Interviewer: Which surface of the target does the binder cover?

Designer: One face of a helix and the neighbouring strands of bacterial small ribosomal subunit protein bS6. Every structure and outcome here is a computational prediction, with no assay behind it.

Interviewer: The target sequence is: MAGQNPARGGGILNKYEVVFIVRPDASEETIGQAAEKAQEQVTRNGGIILGLENWGKKKLAYELQRFSEGTYFKMDIEGPGDIVDKLARHFSLSEEVIRHQTIKPVEKKSAAP

The starting design, an 80-residue minibinder, is: GSLSSLTVTVTRKEDVYRIELEVLGEVPYMYVSRANARERARRALRYNKNIRKMLEKYGISFEEAYEIVRRKLEEAIASQ

Predicted structure:
Amino acid sequence: MAGQNPARGGGILNKYEVVFIVRPDASEETIGQAAEKAQEQVTRNGGIILGLENWGKKKLAYELQRFSEGTYFKMDIEGPGDIVDKLARHFSLSEEVIRHQTIKPVEKKSAAP
Amino acid sequence: GSLSSLTVTVTRKEDVYRIELEVLGEVPYMYVSRANARERARRALRYNKNIRKMLEKYGISFEEAYEIVRRKLEEAIASQ
């Protein structure tokens, strides 16, 4: 690739917890595809999937208005800092995802030397 | 008998590989970038909790799993 770096330099990857909720009336196929698409987006944007948990269908909290329930996923990832915005955009465009949140968890190191 | 064994399937998609690992009907999977697939597959296998949990459940070491993943990944790369 002329005039470009052939690879991203040793950029720092941060750990994130991503929770996303799929609408309760989605088919099993749609629920599975939502999980696949989320992981694909992480990978395409330089991230690594550390795990994905399906927490099952849970009732949504009531805040400004009533909500029914949804299928909760928790995805643990590592990625460059811009991955948070990229994922938020992905989820915003996904009709099947009714809520999402990404947080940077408190990181504990392995035992110090 | 019906002893479990690790089956690895690598599927090429546009700019990623999807790598499935199957033991006794459990099929966790991971995605790795095609651009650095070999190193990314090694890292993903080491750190992916879903895969590590399945491997631990069935007594498959990282080294055993990685050898199979590596071989299947090389086959996929070569077959383009």

What does p.Val16Ile do, in the binder's second strand?

Designer: Predicted affinity rises, and this variant becomes the parent, the design that further substitutions build on. The start has no reliable binding pose, whereas Ile16 rests against Glu40, Thr43 and Arg44 of the target helix. Its extra carbon probably helps cover the nonpolar parts of those side chains.

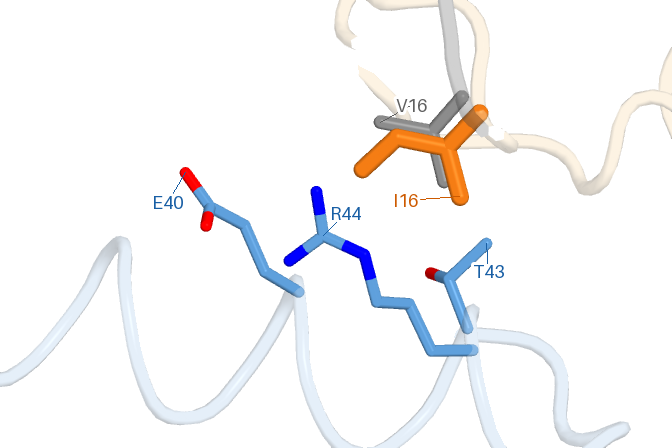
The p.Val16Ile substitution beside target Glu40, Thr43 and Arg44, with the old side chain gray, the new one orange and target residues blue. The close-ups each come from a single predicted structure, whose polar contacts are dashed; the text goes by what most predictions agree on, which may be fewer bonds.

Interviewer: And p.Asp15Tyr, in the adjoining loop?

Designer: It is predicted to be severely damaging. Asp15 lies against target Arg44 and forms a salt bridge with it. Tyrosine is bulky and uncharged, and the variant has no dependable pose, suggesting that this charge pair helps anchor the binder.

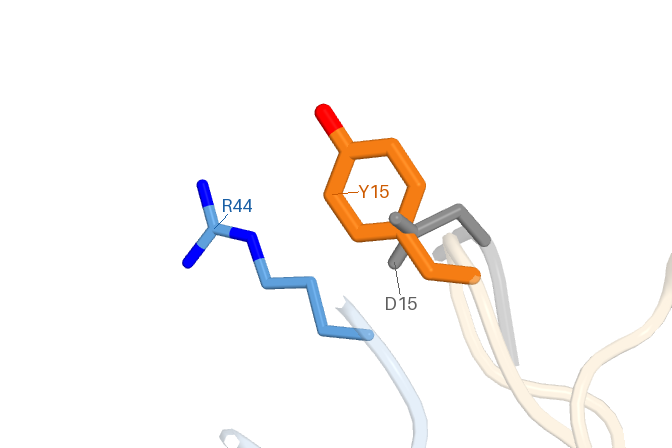
The p.Asp15Tyr substitution with target Arg44.

Interviewer: What about p.Tyr47Lys, in the binder's first helix?

Designer: That scores above the parent and is kept. Tyrosine only grazes target Leu50. Lysine packs against Leu50 and Glu78 and makes a salt bridge with the latter. Its hydrocarbon stem and positive tip seem to suit a leucine sitting near an acid.

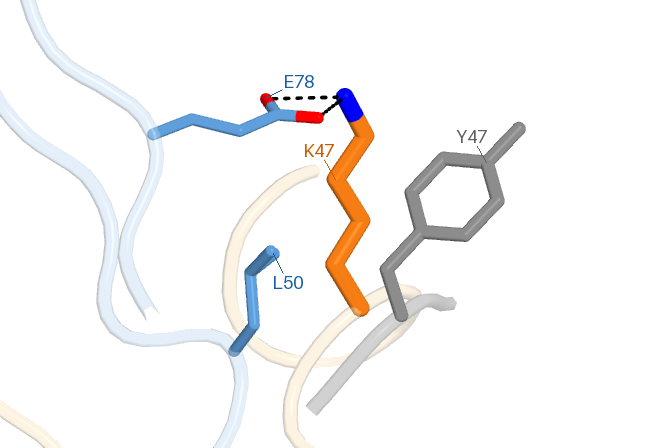
The p.Tyr47Lys substitution with target Leu50 and Glu78.

Interviewer: How does p.Asn50Ser fare, in the second helix?

Designer: Predicted affinity falls. The binder's Asn50 hydrogen-bonds to the backbone of target Leu52, while serine holds no lasting contact. It may be too short to reach.

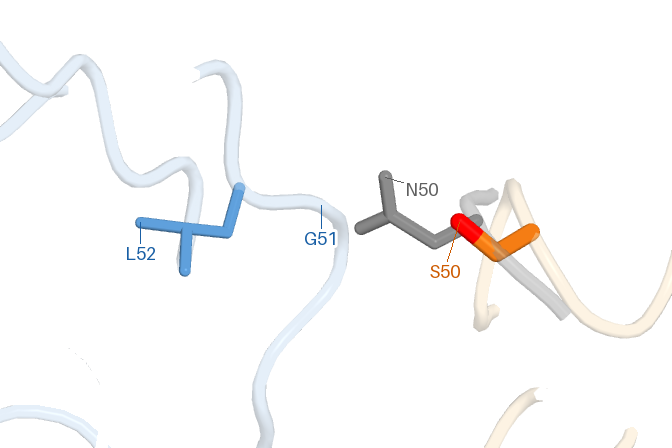
The p.Asn50Ser substitution with target Gly51 and Leu52.

Interviewer: What happens with p.Tyr31Ser, in the third strand?

Designer: Predicted affinity drops sharply. Tyr31 packs against target Gln39, Glu40 and Thr43 and hydrogen-bonds to Glu36 and Glu40. With serine, no convincing pose remains. It retains a hydroxyl but presumably lacks the ring's reach and broad surface.

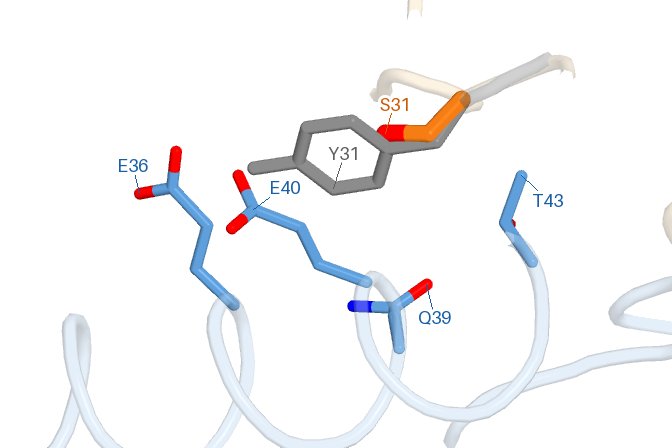
The p.Tyr31Ser substitution with target Glu36, Gln39, Glu40 and Thr43.

Interviewer: And p.Lys13His, in the first strand?

Designer: This variant scores below the parent. Lys13 lies along target Glu40 and forms a salt bridge with it. Histidine, shorter and mostly neutral, merely brushes Glu40 and Arg44, so the lost charge pairing is a likely cause.

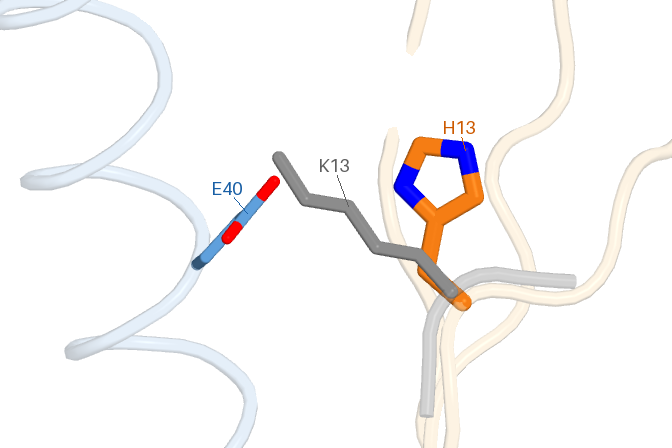
The p.Lys13His substitution with target Glu40.

Interviewer: What comes of p.Lys47Asn/p.Ile51Val, across the two helices?

Designer: Predicted affinity is lower. Asn47 gives up the salt bridge to target Glu78 and hardly meets Leu50. At binder position 51, neither isoleucine nor valine makes a stable target contact. That points toward the lost lysine, but the pair cannot separate the effects.

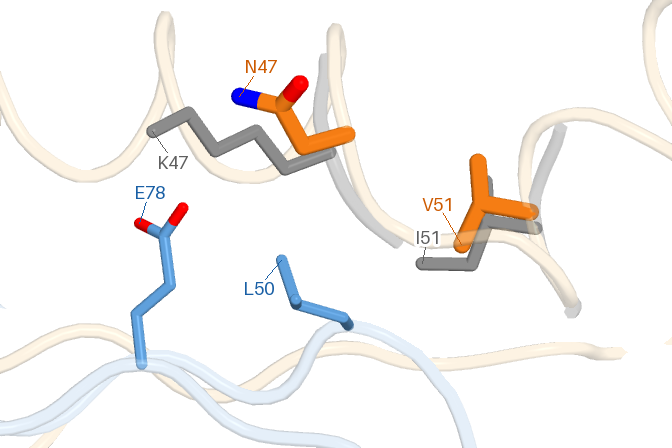
The p.Lys47Asn/p.Ile51Val substitutions with target Leu50 and Glu78.

Interviewer: How about p.Asn50Asp?

Designer: It is predicted to be damaging. Aspartate, like asparagine, hydrogen-bonds to the backbone of target Leu52, so the contacts don't explain the result. A negative charge may be costly against this strand. Asn50 stays.

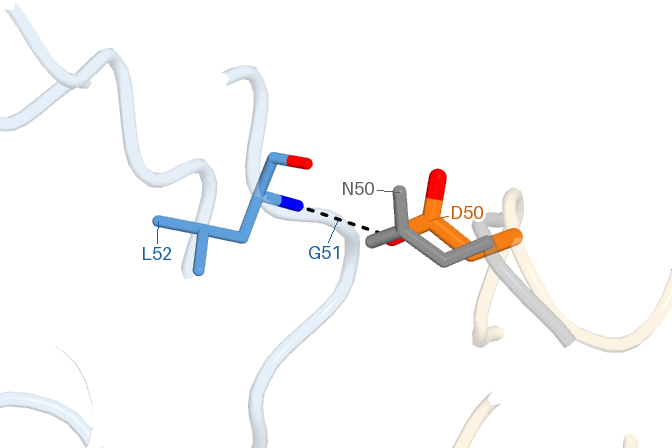
The p.Asn50Asp substitution with target Gly51 and Leu52.

Interviewer: What does p.Arg18Ala do, in the second strand?

Designer: The variant scores far below the parent. Arg18 forms a salt bridge with target Glu36, and alanine makes no persistent contact. Hydrogen bonds from binder Tyr29 to target Gln39 and from binder Tyr31 to Glu36 also disappear. The long basic side chain may therefore steady its neighbours too.

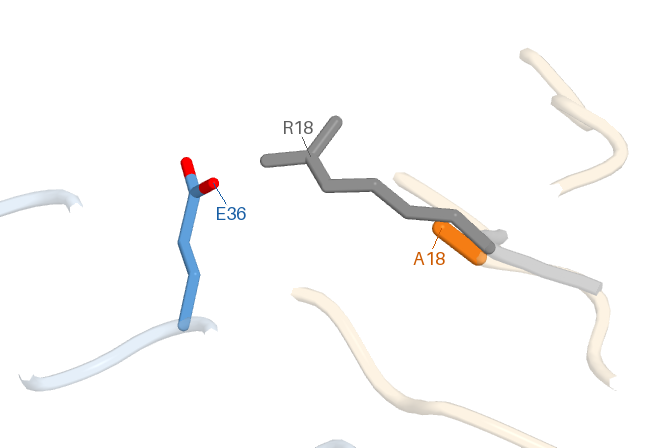
The p.Arg18Ala substitution with target Glu36.

Interviewer: And p.Arg43Leu, in the first helix?

Designer: It is predicted to be advantageous and is carried forward. Both side chains pack against target Ile48, so the contacts alone give no reason. Plausibly, leucine matches that hydrophobic partner without bringing a charge that needs water.

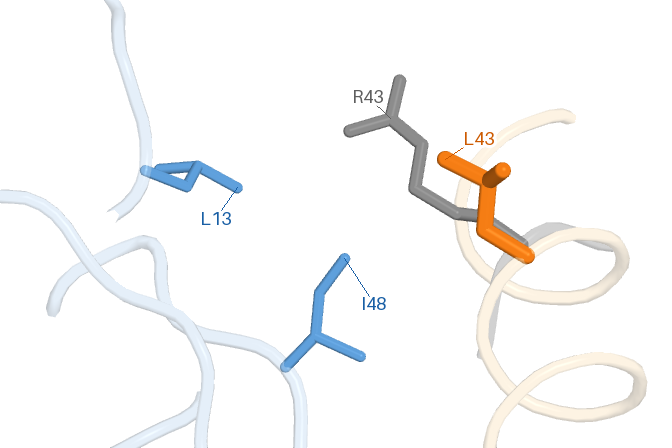
The p.Arg43Leu substitution with target Leu13 and Ile48.

Interviewer: What is the result of p.Ile16Leu?

Designer: Predicted affinity is higher, giving a new parent. In the preceding design, Ile16 packs against target Glu40 and Arg44, and leucine reaches Thr43 as well. The two are the same size, so branching farther from the backbone may simply fit this helix better.

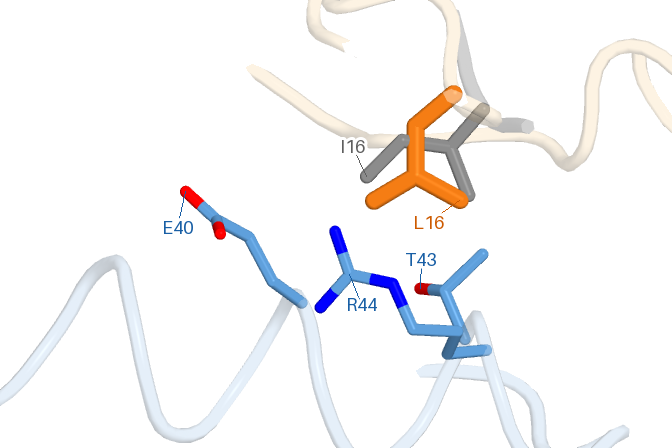
The p.Ile16Leu substitution with target Glu40, Thr43 and Arg44.

Interviewer: What about p.Arg18Lys/p.Tyr31Phe, in neighbouring strands?

Designer: Together they score above the parent, and both are retained. Lys18 preserves the salt bridge to target Glu36. Phe31 loses tyrosine's hydrogen bonds but packs against Glu36 in addition to Gln39, Glu40 and Thr43. Binder Lys13 also gains a salt bridge to Glu36. Neither substitution can take sole credit, though the hydroxyl appears dispensable in this setting.

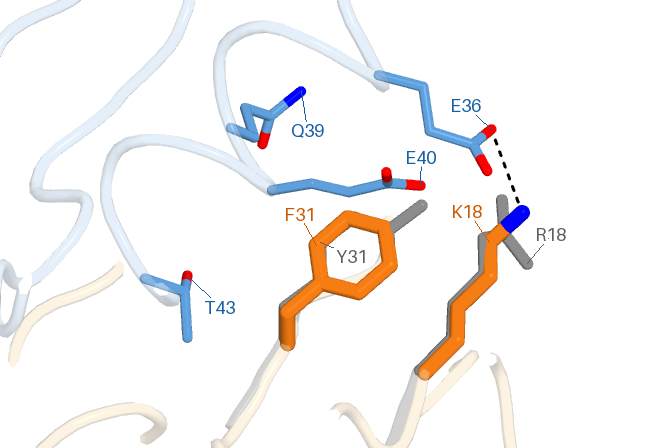
The p.Arg18Lys/p.Tyr31Phe substitutions with target Glu36, Gln39, Glu40 and Thr43.

Interviewer: How does p.Glu14Asn do, in the loop after the first strand?

Designer: It is predicted to be tolerated, with essentially no change, so the parent stands. Glu14's salt bridge to target Arg44 goes, and asparagine finds no regular partner. Meanwhile binder Arg40 gains a hydrogen bond to the backbone of target Gly46. That may compensate, or Asp15 may suffice for Arg44.

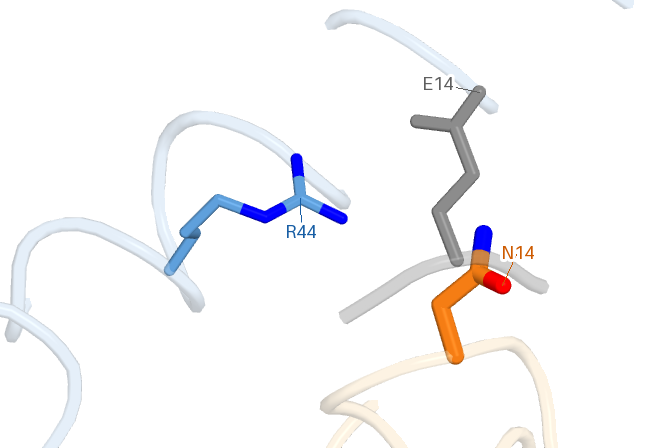
The p.Glu14Asn substitution with target Arg44.

Interviewer: And p.Ser33Asn, in the third strand?

Designer: Predicted affinity is about level, and serine stays. Ser33 skims target Thr43, while asparagine skims Thr43 and Arg44. Such light contact suggests a peripheral position where either small polar residue serves.

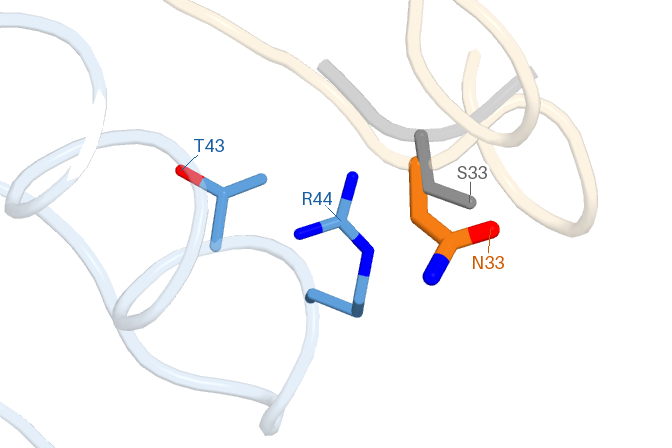
The p.Ser33Asn substitution with target Thr43 and Arg44.

Interviewer: What follows from p.Phe31Lys?

Designer: Predicted affinity is much lower. Phe31 spreads across target Glu36, Gln39, Glu40 and Thr43, and lysine leaves the binder without a credible pose, despite the nearby acids. Taken with the serine variant, this suggests the position needs a broad ring.

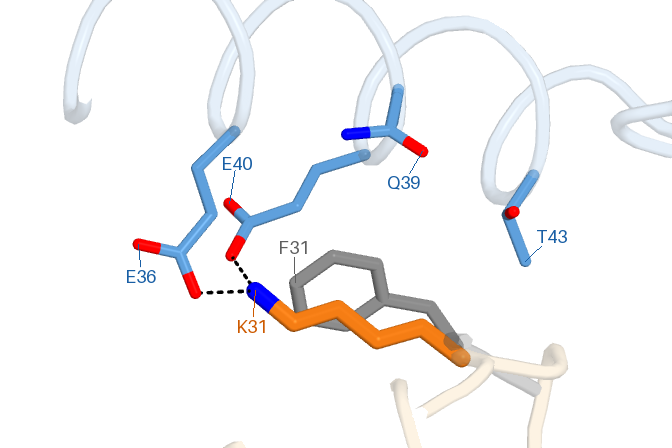
The p.Phe31Lys substitution with target Glu36, Gln39, Glu40 and Thr43.

Interviewer: How about p.Tyr29Val, on the same strand?

Designer: It scores below the parent. Tyr29 packs against target Glu36 and Gln39 and hydrogen-bonds to Gln39, which valine only just reaches. Ring and hydroxyl go together, so either loss could be responsible.

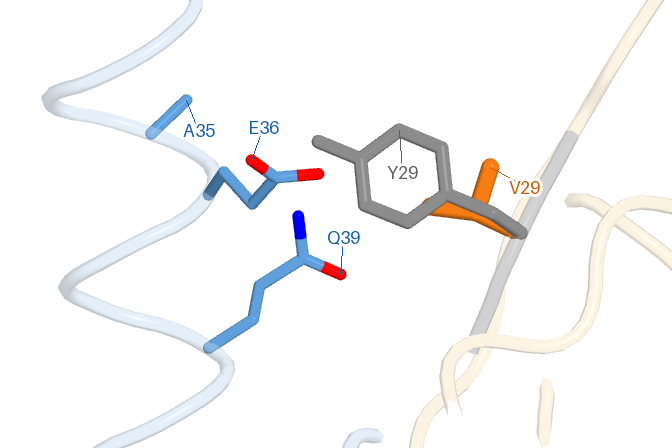
The p.Tyr29Val substitution with target Ala35, Glu36 and Gln39.

Interviewer: And p.Leu16Arg?

Designer: That is predicted to be highly damaging. In this parent, Leu16 packs against target Glu40 and Arg44, and with arginine no trustworthy pose emerges. A long, positive side chain could crowd the spot and repel Arg44.

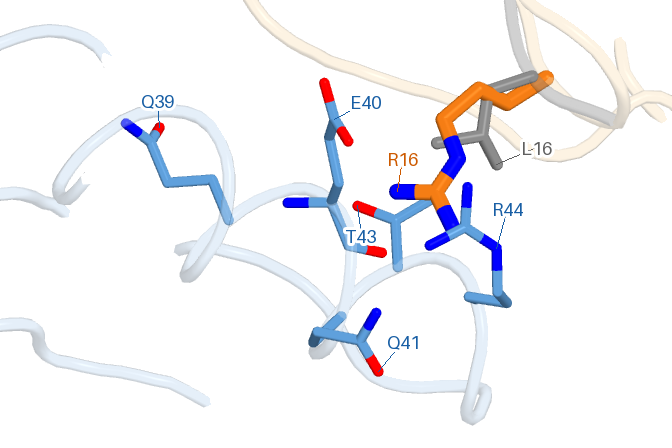
The p.Leu16Arg variant laid onto the parent's pose, with target Gln39, Glu40, Gln41, Thr43 and Arg44.

Interviewer: Which design comes out best overall?

Designer: The one carrying p.Val16Leu/p.Arg18Lys/p.Tyr31Phe/p.Arg43Leu/p.Tyr47Lys. Its predicted affinity is far higher than the start's, and its interface is modelled with confidence.

Its sequence is: GSLSSLTVTVTRKEDLYKIELEVLGEVPYMFVSRANARERARLALRKNKNIRKMLEKYGISFEEAYEIVRRKLEEAIASQ

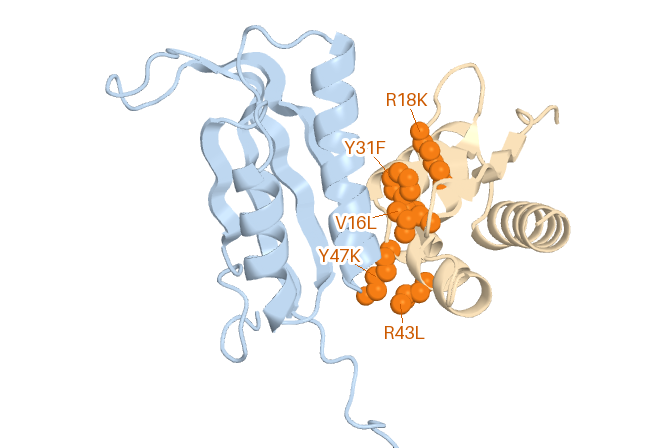
The whole final complex, with the target pale blue, the binder pale orange and side chains that differ from the start as orange spheres.

Interviewer: What does this target want from a binder?

Designer: On the target helix, the predictions favor nonpolar packing ringed by complementary charges. Binder position 16 prefers leucine against Glu40 and Arg44, and position 31 an aromatic ring across Glu36, Gln39, Glu40 and Thr43, with Tyr29 alongside at Gln39. Long basic side chains at binder positions 13 and 18 pair with the helix's glutamates, and Asp15 pairs with its Arg44. Binder positions 14 and 33 look more forgiving.

On the target strands, they favor binder Leu43 against Ile48, binder Lys47 spanning Leu50 and Glu78, and binder Asn50 bonding to the Leu52 backbone. The binder's Lys49 adds a backbone-to-backbone hydrogen bond with target Leu50, though no variant probes it.

The predictions argue against a positive charge at binder position 16 or 31, small replacements for the rings at 29 and 31, removing the charges at 13, 15 or 18, and serine or aspartate at 50.